Researcher: The target is a carrier domain-containing protein from a Flavobacteriales bacterium: MSLNEVTLRERVRAALAPRLAEMGLTQADVGDGMSLTQSGVLDSFALMELIGGLEQALGVELDFEAIEPERITTVKGLASAFAQALAA

The starting minibinder is: SNNLSKSEKKKLEKKIKNIRRYIKKVRKFIKKLEEEDDEDDEEAKELLEFYKDALEELKELLEIVEKILNQ

This is the structural model for those sequences.
Amino acid sequence: MSLNEVTLRERVRAALAPRLAEMGLTQADVGDGMSLTQSGVLDSFALMELIGGLEQALGVELDFEAIEPERITTVKGLASAFAQALAA
Amino acid sequence: SNNLSKSEKKKLEKKIKNIRRYIKKVRKFIKKLEEEDDEDDEEAKELLEFYKDALEELKELLEIVEKILNQ
């Protein structure tokens, strides 16, 4: 795991924080590999809003042609996808 | 339709642009999942339905926001 991915996981978790608070959850309730979709932490629209917000904050756009659909459903997968986009 | 302030119109136009961008991205994932030839992959089927639900919600939201902008 690269240093950039550690920082990006922290950014993803910061973006999740308002949603977690609404649900009465904390960061400790969310593992890096936990499916955010199957767990119910994010519904389909909330996931797209999270990605769009991260794209704006980081100044990059994810290319959905270049990533697999299941990759963006976890904290670590999102961080990895954004690390890849930032390296390009 | 012109009861909206200039600032409110700009916010709605930005929202429309973002929704359309999300629709394009979600359609790409749907296409990838539909092109899978493993019909026994239940996780892929669940993701497909998840992204199809996302697409429908985004389309509904787009219609609502466009209607507000054009009032």

Modeller: All structures and binding outcomes here are computed predictions, not measurements.

Researcher: The first mutant is Asn18Leu + Tyr22Phe, in the binder's first helix. Asn18 grazes the target's Gln56, and Tyr22 lies against its Met48 and Gly52. What happens?

Modeller: Predicted binding is stronger, making this the best design so far. Leu18 finds no lasting partner, while Phe22 keeps the old contacts and adds the target's Ile51. A ring without a hydroxyl may suit this nonpolar patch, though either substitution could be responsible.

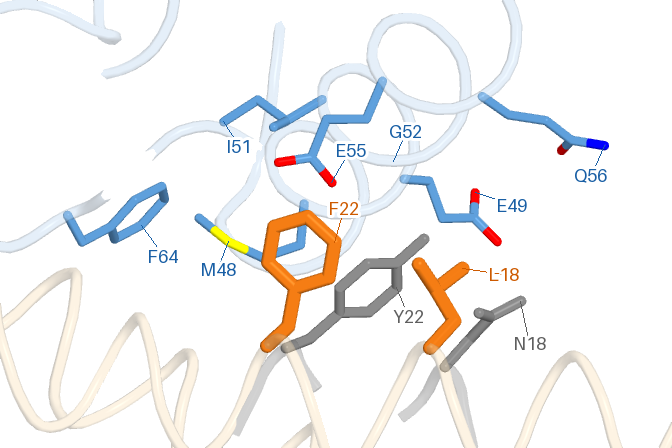
Tyr22Phe and Asn18Leu near the target's Met48, Ile51, Gly52 and Gln56, with old side chains gray, new ones orange and target residues blue. Each close-up shows one of several predicted models, with close polar atoms joined by dashes; some don't hold up in repeat predictions, and the text doesn't count them.

Researcher: What about Lys32Glu + Leu33Lys? Both old residues touch the target's Pro69, and Lys32 hydrogen-bonds to the backbone of its Phe64, Glu65 and Ile67.

Modeller: Predicted binding weakens. The binder shifts, and although Lys33 forms a salt bridge with the target's Glu70, Glu32 makes no stable contact. A carboxylate cannot donate hydrogen bonds to backbone carbonyls, which may contribute.

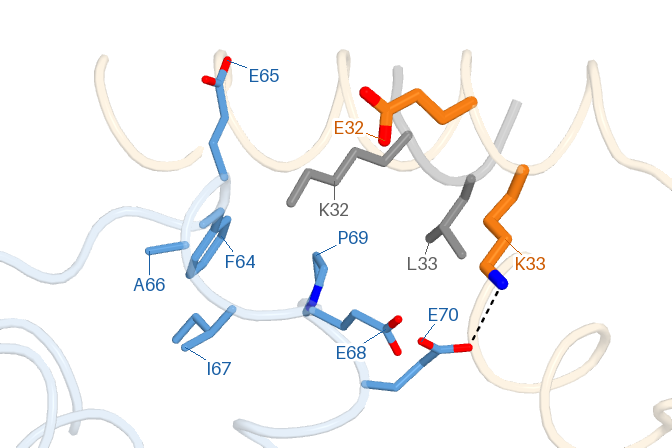
Lys32Glu and Leu33Lys beside the target's Phe64 through Glu70.

Researcher: And Phe22Tyr + Lys32Tyr? Phe22 touches the target's Met48, Ile51 and Gly52, and Lys32 has those backbone bonds.

Modeller: This also gives weaker predicted binding. Tyr22 hydrogen-bonds to the target's Glu55 but leaves Met48 and Ile51, and Tyr32 keeps only Pro69. The new bond probably cannot repay these losses.

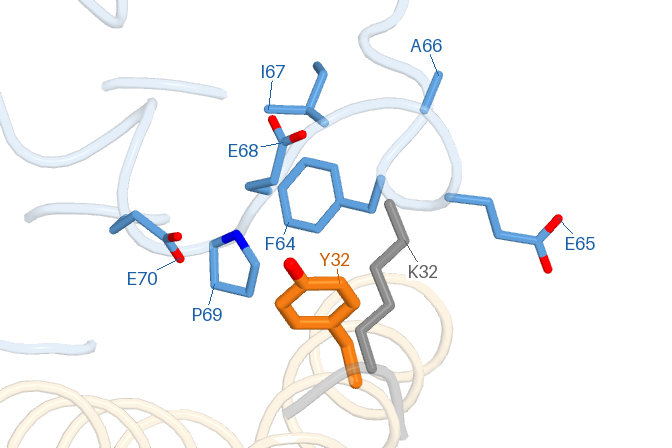
Lys32Tyr beside the target's Phe64, Glu65, Ile67 and Pro69.

Researcher: Take Leu33Ile + Phe50Asn. Leu33 meets the target's Pro69, while Phe50, in the second helix, rests on its Thr37, Asp43, Ser44 and Leu47.

Modeller: The pair weakens predicted binding. Ile33 still meets Pro69, but Asn50 merely brushes the target's Gln38. A small amide probably cannot cover the surface the ring did.

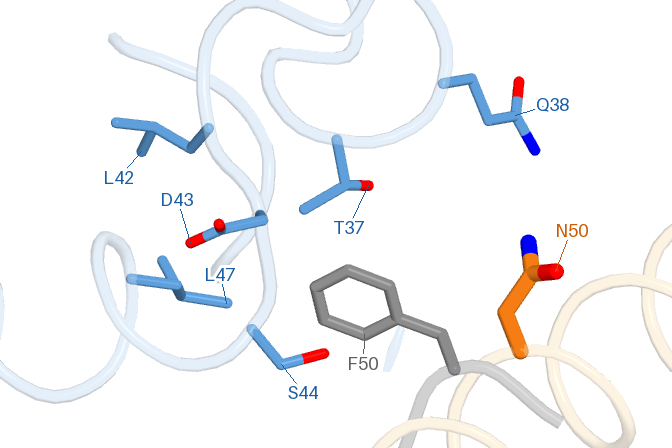
Phe50Asn near the target's Thr37, Gln38, Asp43, Ser44 and Leu47.

Researcher: How does Val26Ala + Leu58Tyr fare? Val26 touches the target's Met48, and Leu58 its Phe45.

Modeller: Predicted binding strengthens, and both substitutions carry forward. Ala26 loses contact, but Tyr58 spreads over the target's Ser44, Phe45 and Met48 and hydrogen-bonds to Ser44's backbone. The binder's Leu18 and Ile19 now reach Met48 too. Tyrosine's broad ring and polar tip plausibly help.

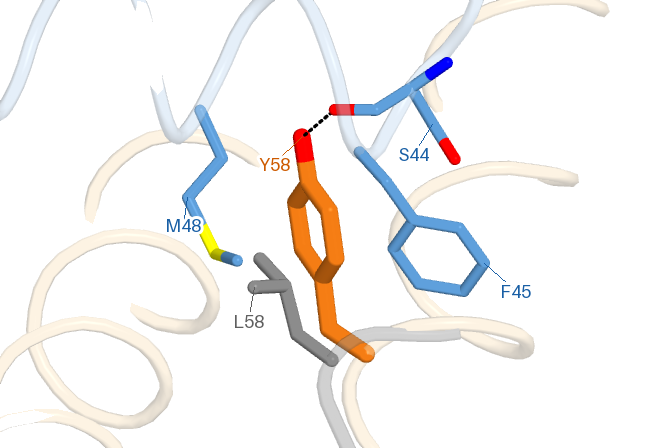
Leu58Tyr with the target's Ser44, Phe45 and Met48.

Researcher: Next is Phe22Tyr + Phe29Leu. Phe22 now touches the target's Met48 and Ile51, and Phe29 nestles among its Phe64, Ile67, Glu68, Pro69 and Ile72.

Modeller: Predicted binding is far weaker, with no reliable placement of the binder. Disturbing both nonpolar contacts together may be too much, but their effects cannot be separated.

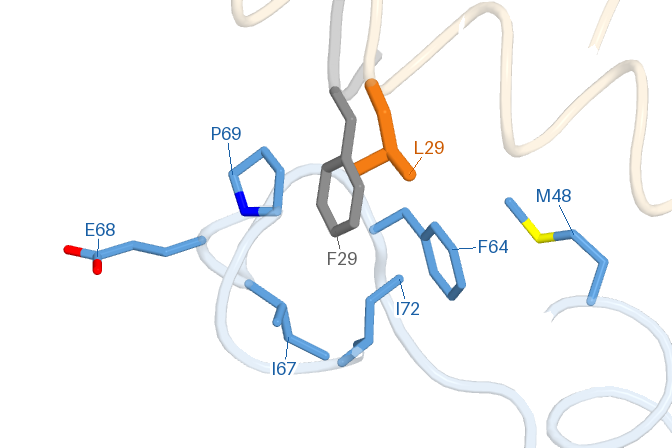
Phe29Leu near the target's Phe64, Ile67, Pro69 and Ile72.

Researcher: What of Lys15Tyr + Glu57Asp? Lys15 forms a salt bridge with the target's Glu49. Glu57 hydrogen-bonds to its Ser44 and touches Phe45.

Modeller: Stronger predicted binding makes this the best design so far. Tyr15 hydrogen-bonds to Glu49 and leans on the target's Met48, while the shorter Asp57 retains both contacts. Added packing or a less flexible acid might help, but the cause is unclear.

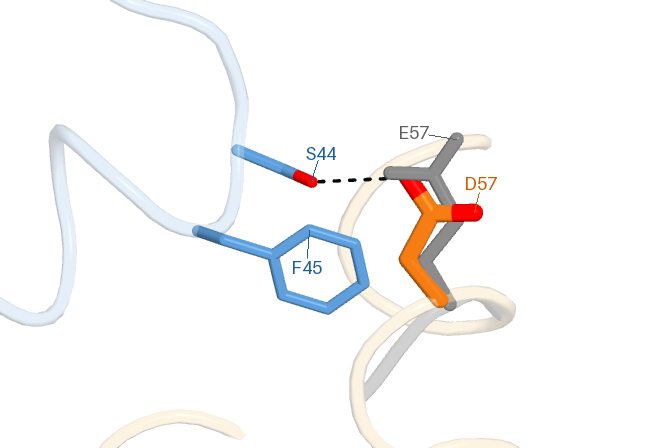
Glu57Asp beside the target's Ser44 and Phe45.

Researcher: Consider Leu18Val + Phe29Tyr + Ala54Asn. Leu18 touches the target's Met48, Phe29 sits between its Phe64 and Ile72, and Ala54 skims its Ser44.

Modeller: Predicted binding is much weaker, and the binder's position becomes uncertain. Valine has less reach, and the other substitutions add polar bulk near the interface, so any could be responsible.

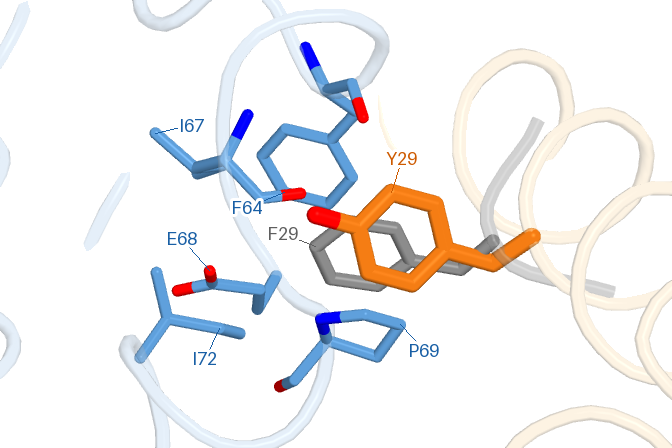
Phe29Tyr laid onto the earlier design's pose, near the target's Phe64, Ile67, Pro69 and Ile72.

Researcher: And Lys17Arg + Phe29Ser? Lys17 has no steady partner, while Phe29 occupies that same site.

Modeller: Here too, predicted binding is far weaker. Neither new residue holds on to the target, and the binder shifts, bringing its Leu18 and Arg21 onto the target's Phe64. This design seems to need the ring to keep its position.

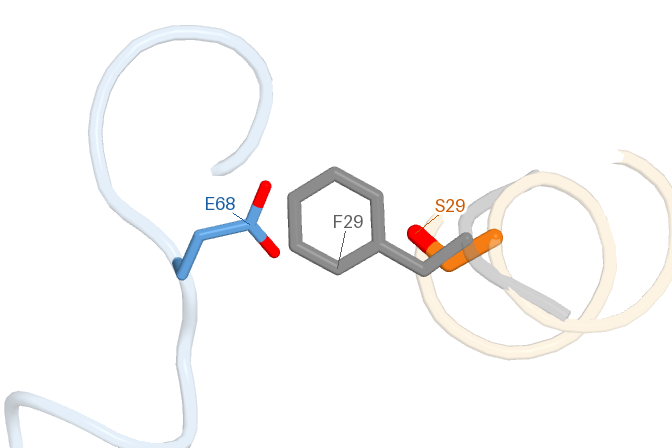
Phe29Ser near the target's Glu68, with the old binder laid onto the new pose.

Researcher: What about Leu18Tyr + Ala54Ile, replacing the leucine on the target's Met48 and the alanine near its Ser44?

Modeller: Predicted binding weakens sharply, and no dependable arrangement emerges. Both side chains grow, so crowding is a possible cause.

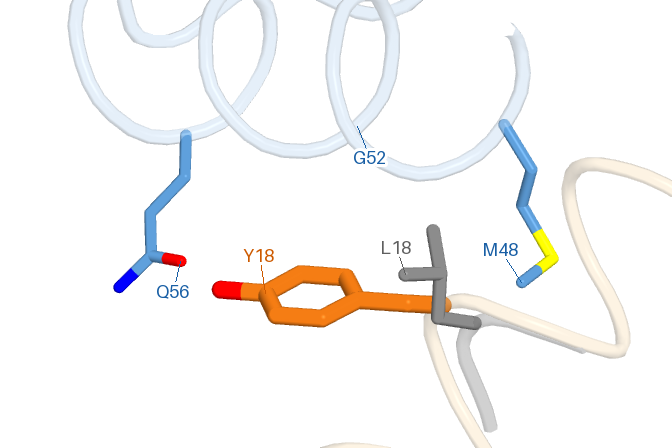
Leu18Tyr laid onto the earlier design's pose, near the target's Met48, Gly52 and Gln56.

Researcher: Now Asn2Pro + Ile19Leu + Lys25Met. Asn2 sits in a loop without lasting target contact, and Ile19 touches the target's Met48. Lys25 pairs with its Glu55, bonds to Leu62's backbone and touches Phe64.

Modeller: The mutant has stronger predicted binding and becomes the best design so far. Pro2 remains unengaged, Leu19 keeps Met48, and Met25 lies against the target's Phe64 and Ile72. The binder's Arg21 takes over the Leu62 bond and Phe22 reaches Phe64, though Lys32 loses backbone bonds. A more continuous nonpolar interface may explain the gain.

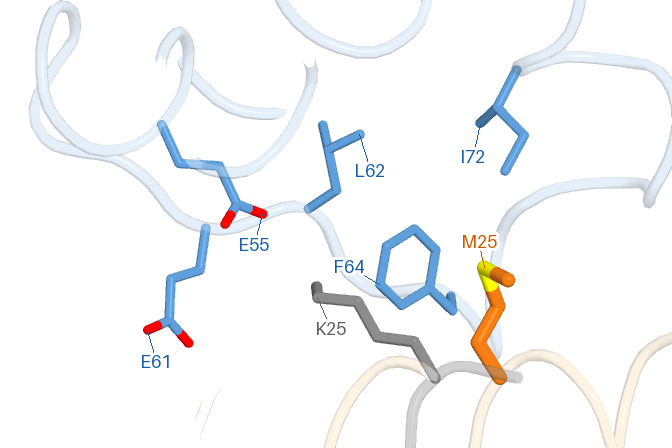
Lys25Met near the target's Glu55, Leu62, Phe64 and Ile72.

Researcher: On that background, what does Phe29Ser + Glu46Ala do? Phe29 still sits between the target's Phe64 and Ile72, and Glu46 hydrogen-bonds to its Gln38.

Modeller: Predicted binding is about the same, so neither is kept. Ser29 touches only the target's Pro69, and Ala46 meets Gln38 without the bond. Perhaps the binder's Met25, now covering Phe64 and Ile72, makes serine tolerable.

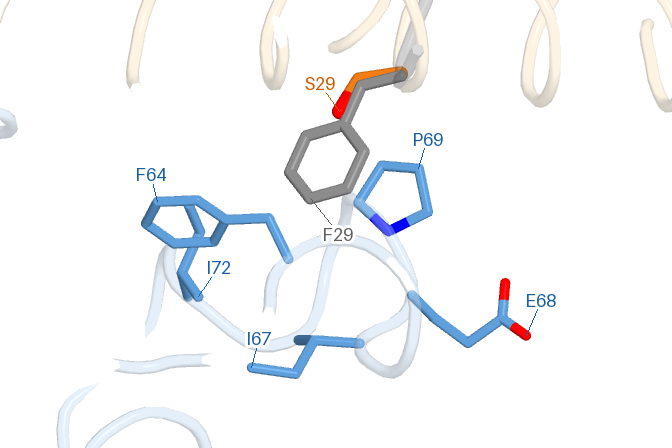
Phe29Ser beside the target's Phe64, Ile67, Pro69 and Ile72.

Researcher: And Lys17Arg + Lys32Asp? Lys17 has no regular partner, and Lys32 now just touches the target's Pro69.

Modeller: Predicted binding hardly changes, and neither carries forward. Arg17 stays free, Asp32 keeps Pro69, and the binder's Lys28 bonds to the backbone of the target's Phe64, Glu65 and Ile67. An acid may cost little now because Lys32 had already relinquished that role.

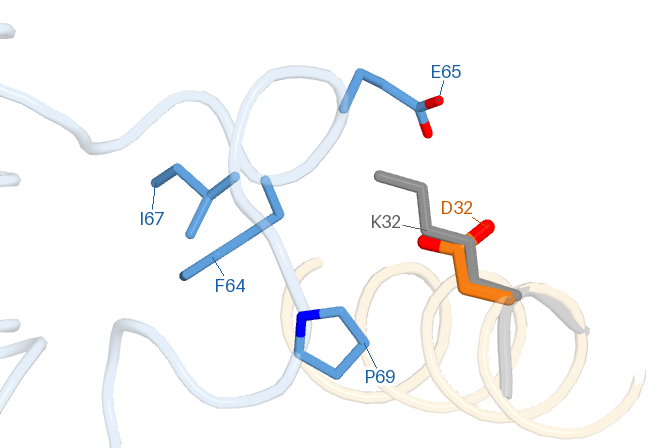
Lys32Asp near the target's Phe64, Glu65, Ile67 and Pro69.

Researcher: How about Glu43Leu + Glu46Gln? Glu43 grazes the target's Gln38, to which Glu46 hydrogen-bonds.

Modeller: With predicted binding essentially unchanged, the best design so far stands. Leu43 brushes the target's Glu70, and Gln46 touches Gln38 without bonding. That hydrogen bond again looks dispensable.

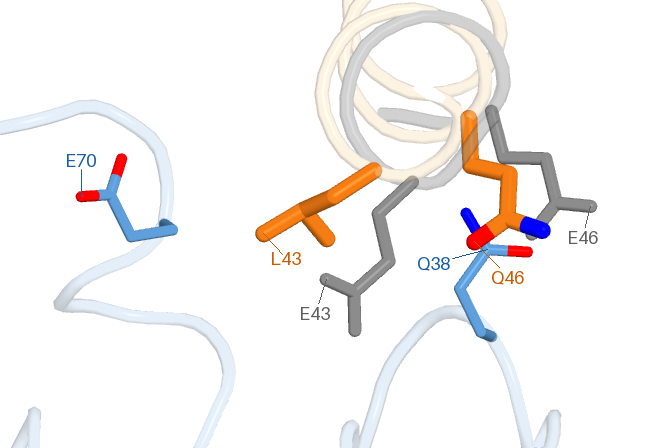
Glu46Gln and Glu43Leu near the target's Gln38 and Glu70.

Researcher: Take Tyr15Lys + Glu43Asp. Tyr15 touches the target's Met48 and bonds to its Glu49, while Glu43 skims its Gln38.

Modeller: Predicted binding holds level, so these are not retained. Lys15 restores the salt bridge to Glu49, and Asp43 hydrogen-bonds to Gln38. These may offset the lost packing, or tyrosine may add little.

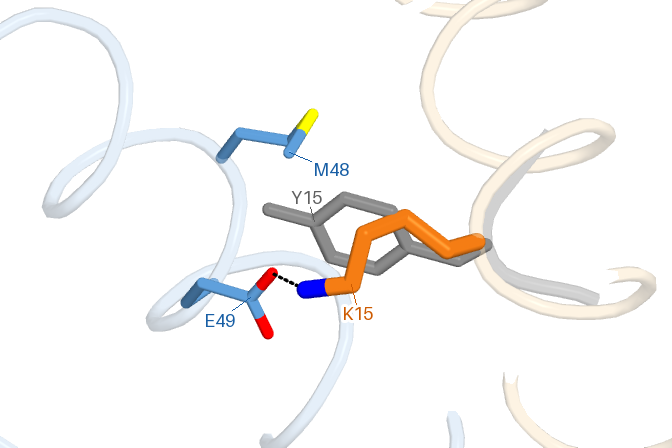
Tyr15Lys beside the target's Met48 and Glu49.

Researcher: What about Arg21Tyr + Phe29Met? Arg21 pairs with the target's Glu55, touches Glu61 and bonds to Leu62's backbone. Phe29 has its usual site by the target's Phe64.

Modeller: Predicted binding is far weaker, with no trustworthy docking position. Since this background tolerates serine at 29, I suspect the loss of arginine's charge beside the acidic residues, though methionine could contribute.

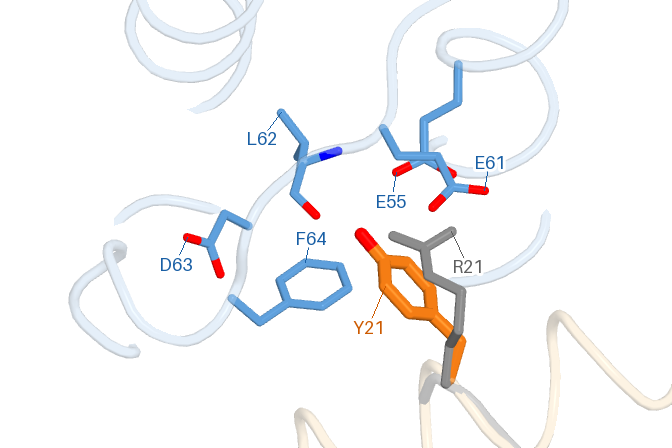
Arg21Tyr laid onto the earlier design's pose, near the target's Glu55, Glu61 and Leu62.

Researcher: And Phe22Arg + Glu43Gln + Phe50Pro? Phe22 touches the target's Met48, Ile51 and Phe64, Glu43 grazes its Gln38, and Phe50 covers its Thr37, Asp43, Ser44 and Leu47.

Modeller: Together they greatly weaken predicted binding and leave the complex uncertain. Arginine would put charge into a nonpolar patch, and proline could disrupt the second helix.

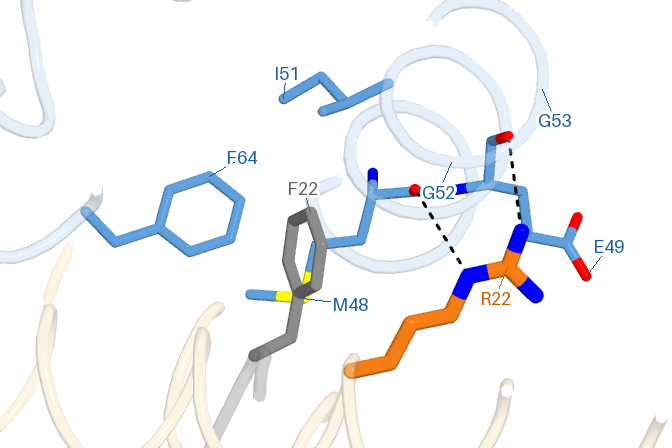
Phe22Arg near the target's Met48, Ile51, Gly52 and Phe64.

Researcher: How does Met25Phe + Phe50Ile fare? Met25 touches the target's Phe64 and Ile72, and Phe50 covers the patch around its Leu47.

Modeller: Predicted binding becomes much weaker. Phe25 adds the target's Pro69, but the binder's Phe29 loses Phe64, and Ile50 reaches only Gln38. The neighbouring rings may compete, and hydrophobicity alone may not suffice at 50.

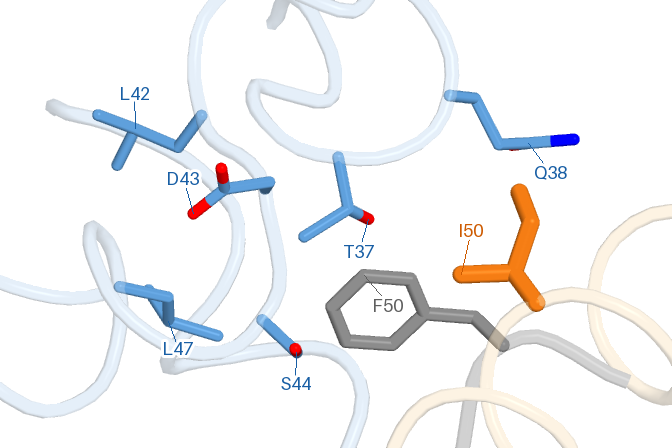
Phe50Ile near the target's Thr37, Gln38, Asp43, Ser44 and Leu47.

Researcher: What about Phe50Lys + Asp57Thr? Phe50 covers that same patch, while Asp57 bonds to the target's Ser44 and touches its Phe45.

Modeller: The result is far weaker predicted binding, without a credible pose. Lysine lacks the flat ring, and threonine may not reproduce the acid's hydrogen bond.

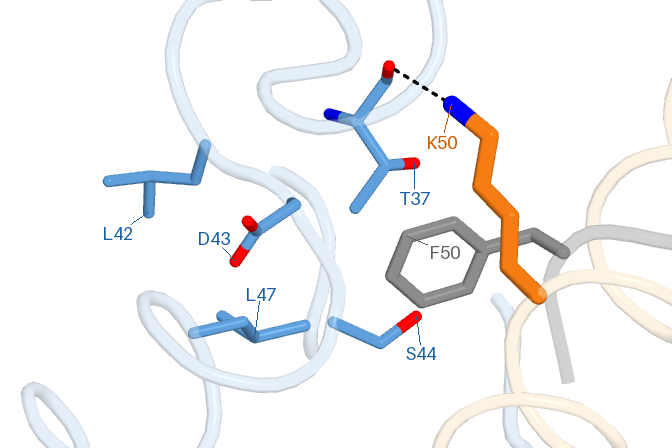
Phe50Lys near the target's Thr37, Asp43, Ser44 and Leu47.

Researcher: Which design is best overall?

Modeller: The one completed by Asn2Pro + Ile19Leu + Lys25Met, with a confidently modelled interface and far stronger predicted binding than the start: SPNLSKSEKKKLEKYIKLLRRFIKMARKFIKKLEEEDDEDDEEAKELLEFYKDALEDYKELLEIVEKILNQ

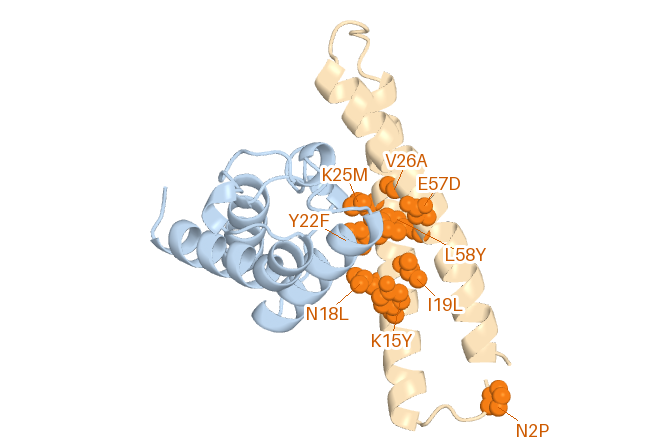
The final complex, target pale blue and binder pale orange, with side chains that differ from the start as orange spheres.

Researcher: What does this target want from a binder?

Modeller: The predictions favor broad nonpolar coverage bordered by polar contacts, although every substitution came with others, so individual preferences are inferred. On the first helix, Leu18, Leu19 and Phe22 cover the target's Met48, while Met25 and Phe29 cover its Phe64 and Ile72. Arg21 supplies positive charge beside the target's Glu55. On the second helix, they favor Phe50 against the target's Leu47, with Asp57 and Tyr58 combining hydrogen bonds to its Ser44 with packing on Phe45.

In the final design, binder positions 15, 17, 32, 43 and 46 appear tolerant, and 29 accepts serine. The predictions argue against polar groups at 22, enlarging 18 and 54 together, and replacing Arg21 or Phe50. Every mutant lacking Phe50 has weaker predicted binding.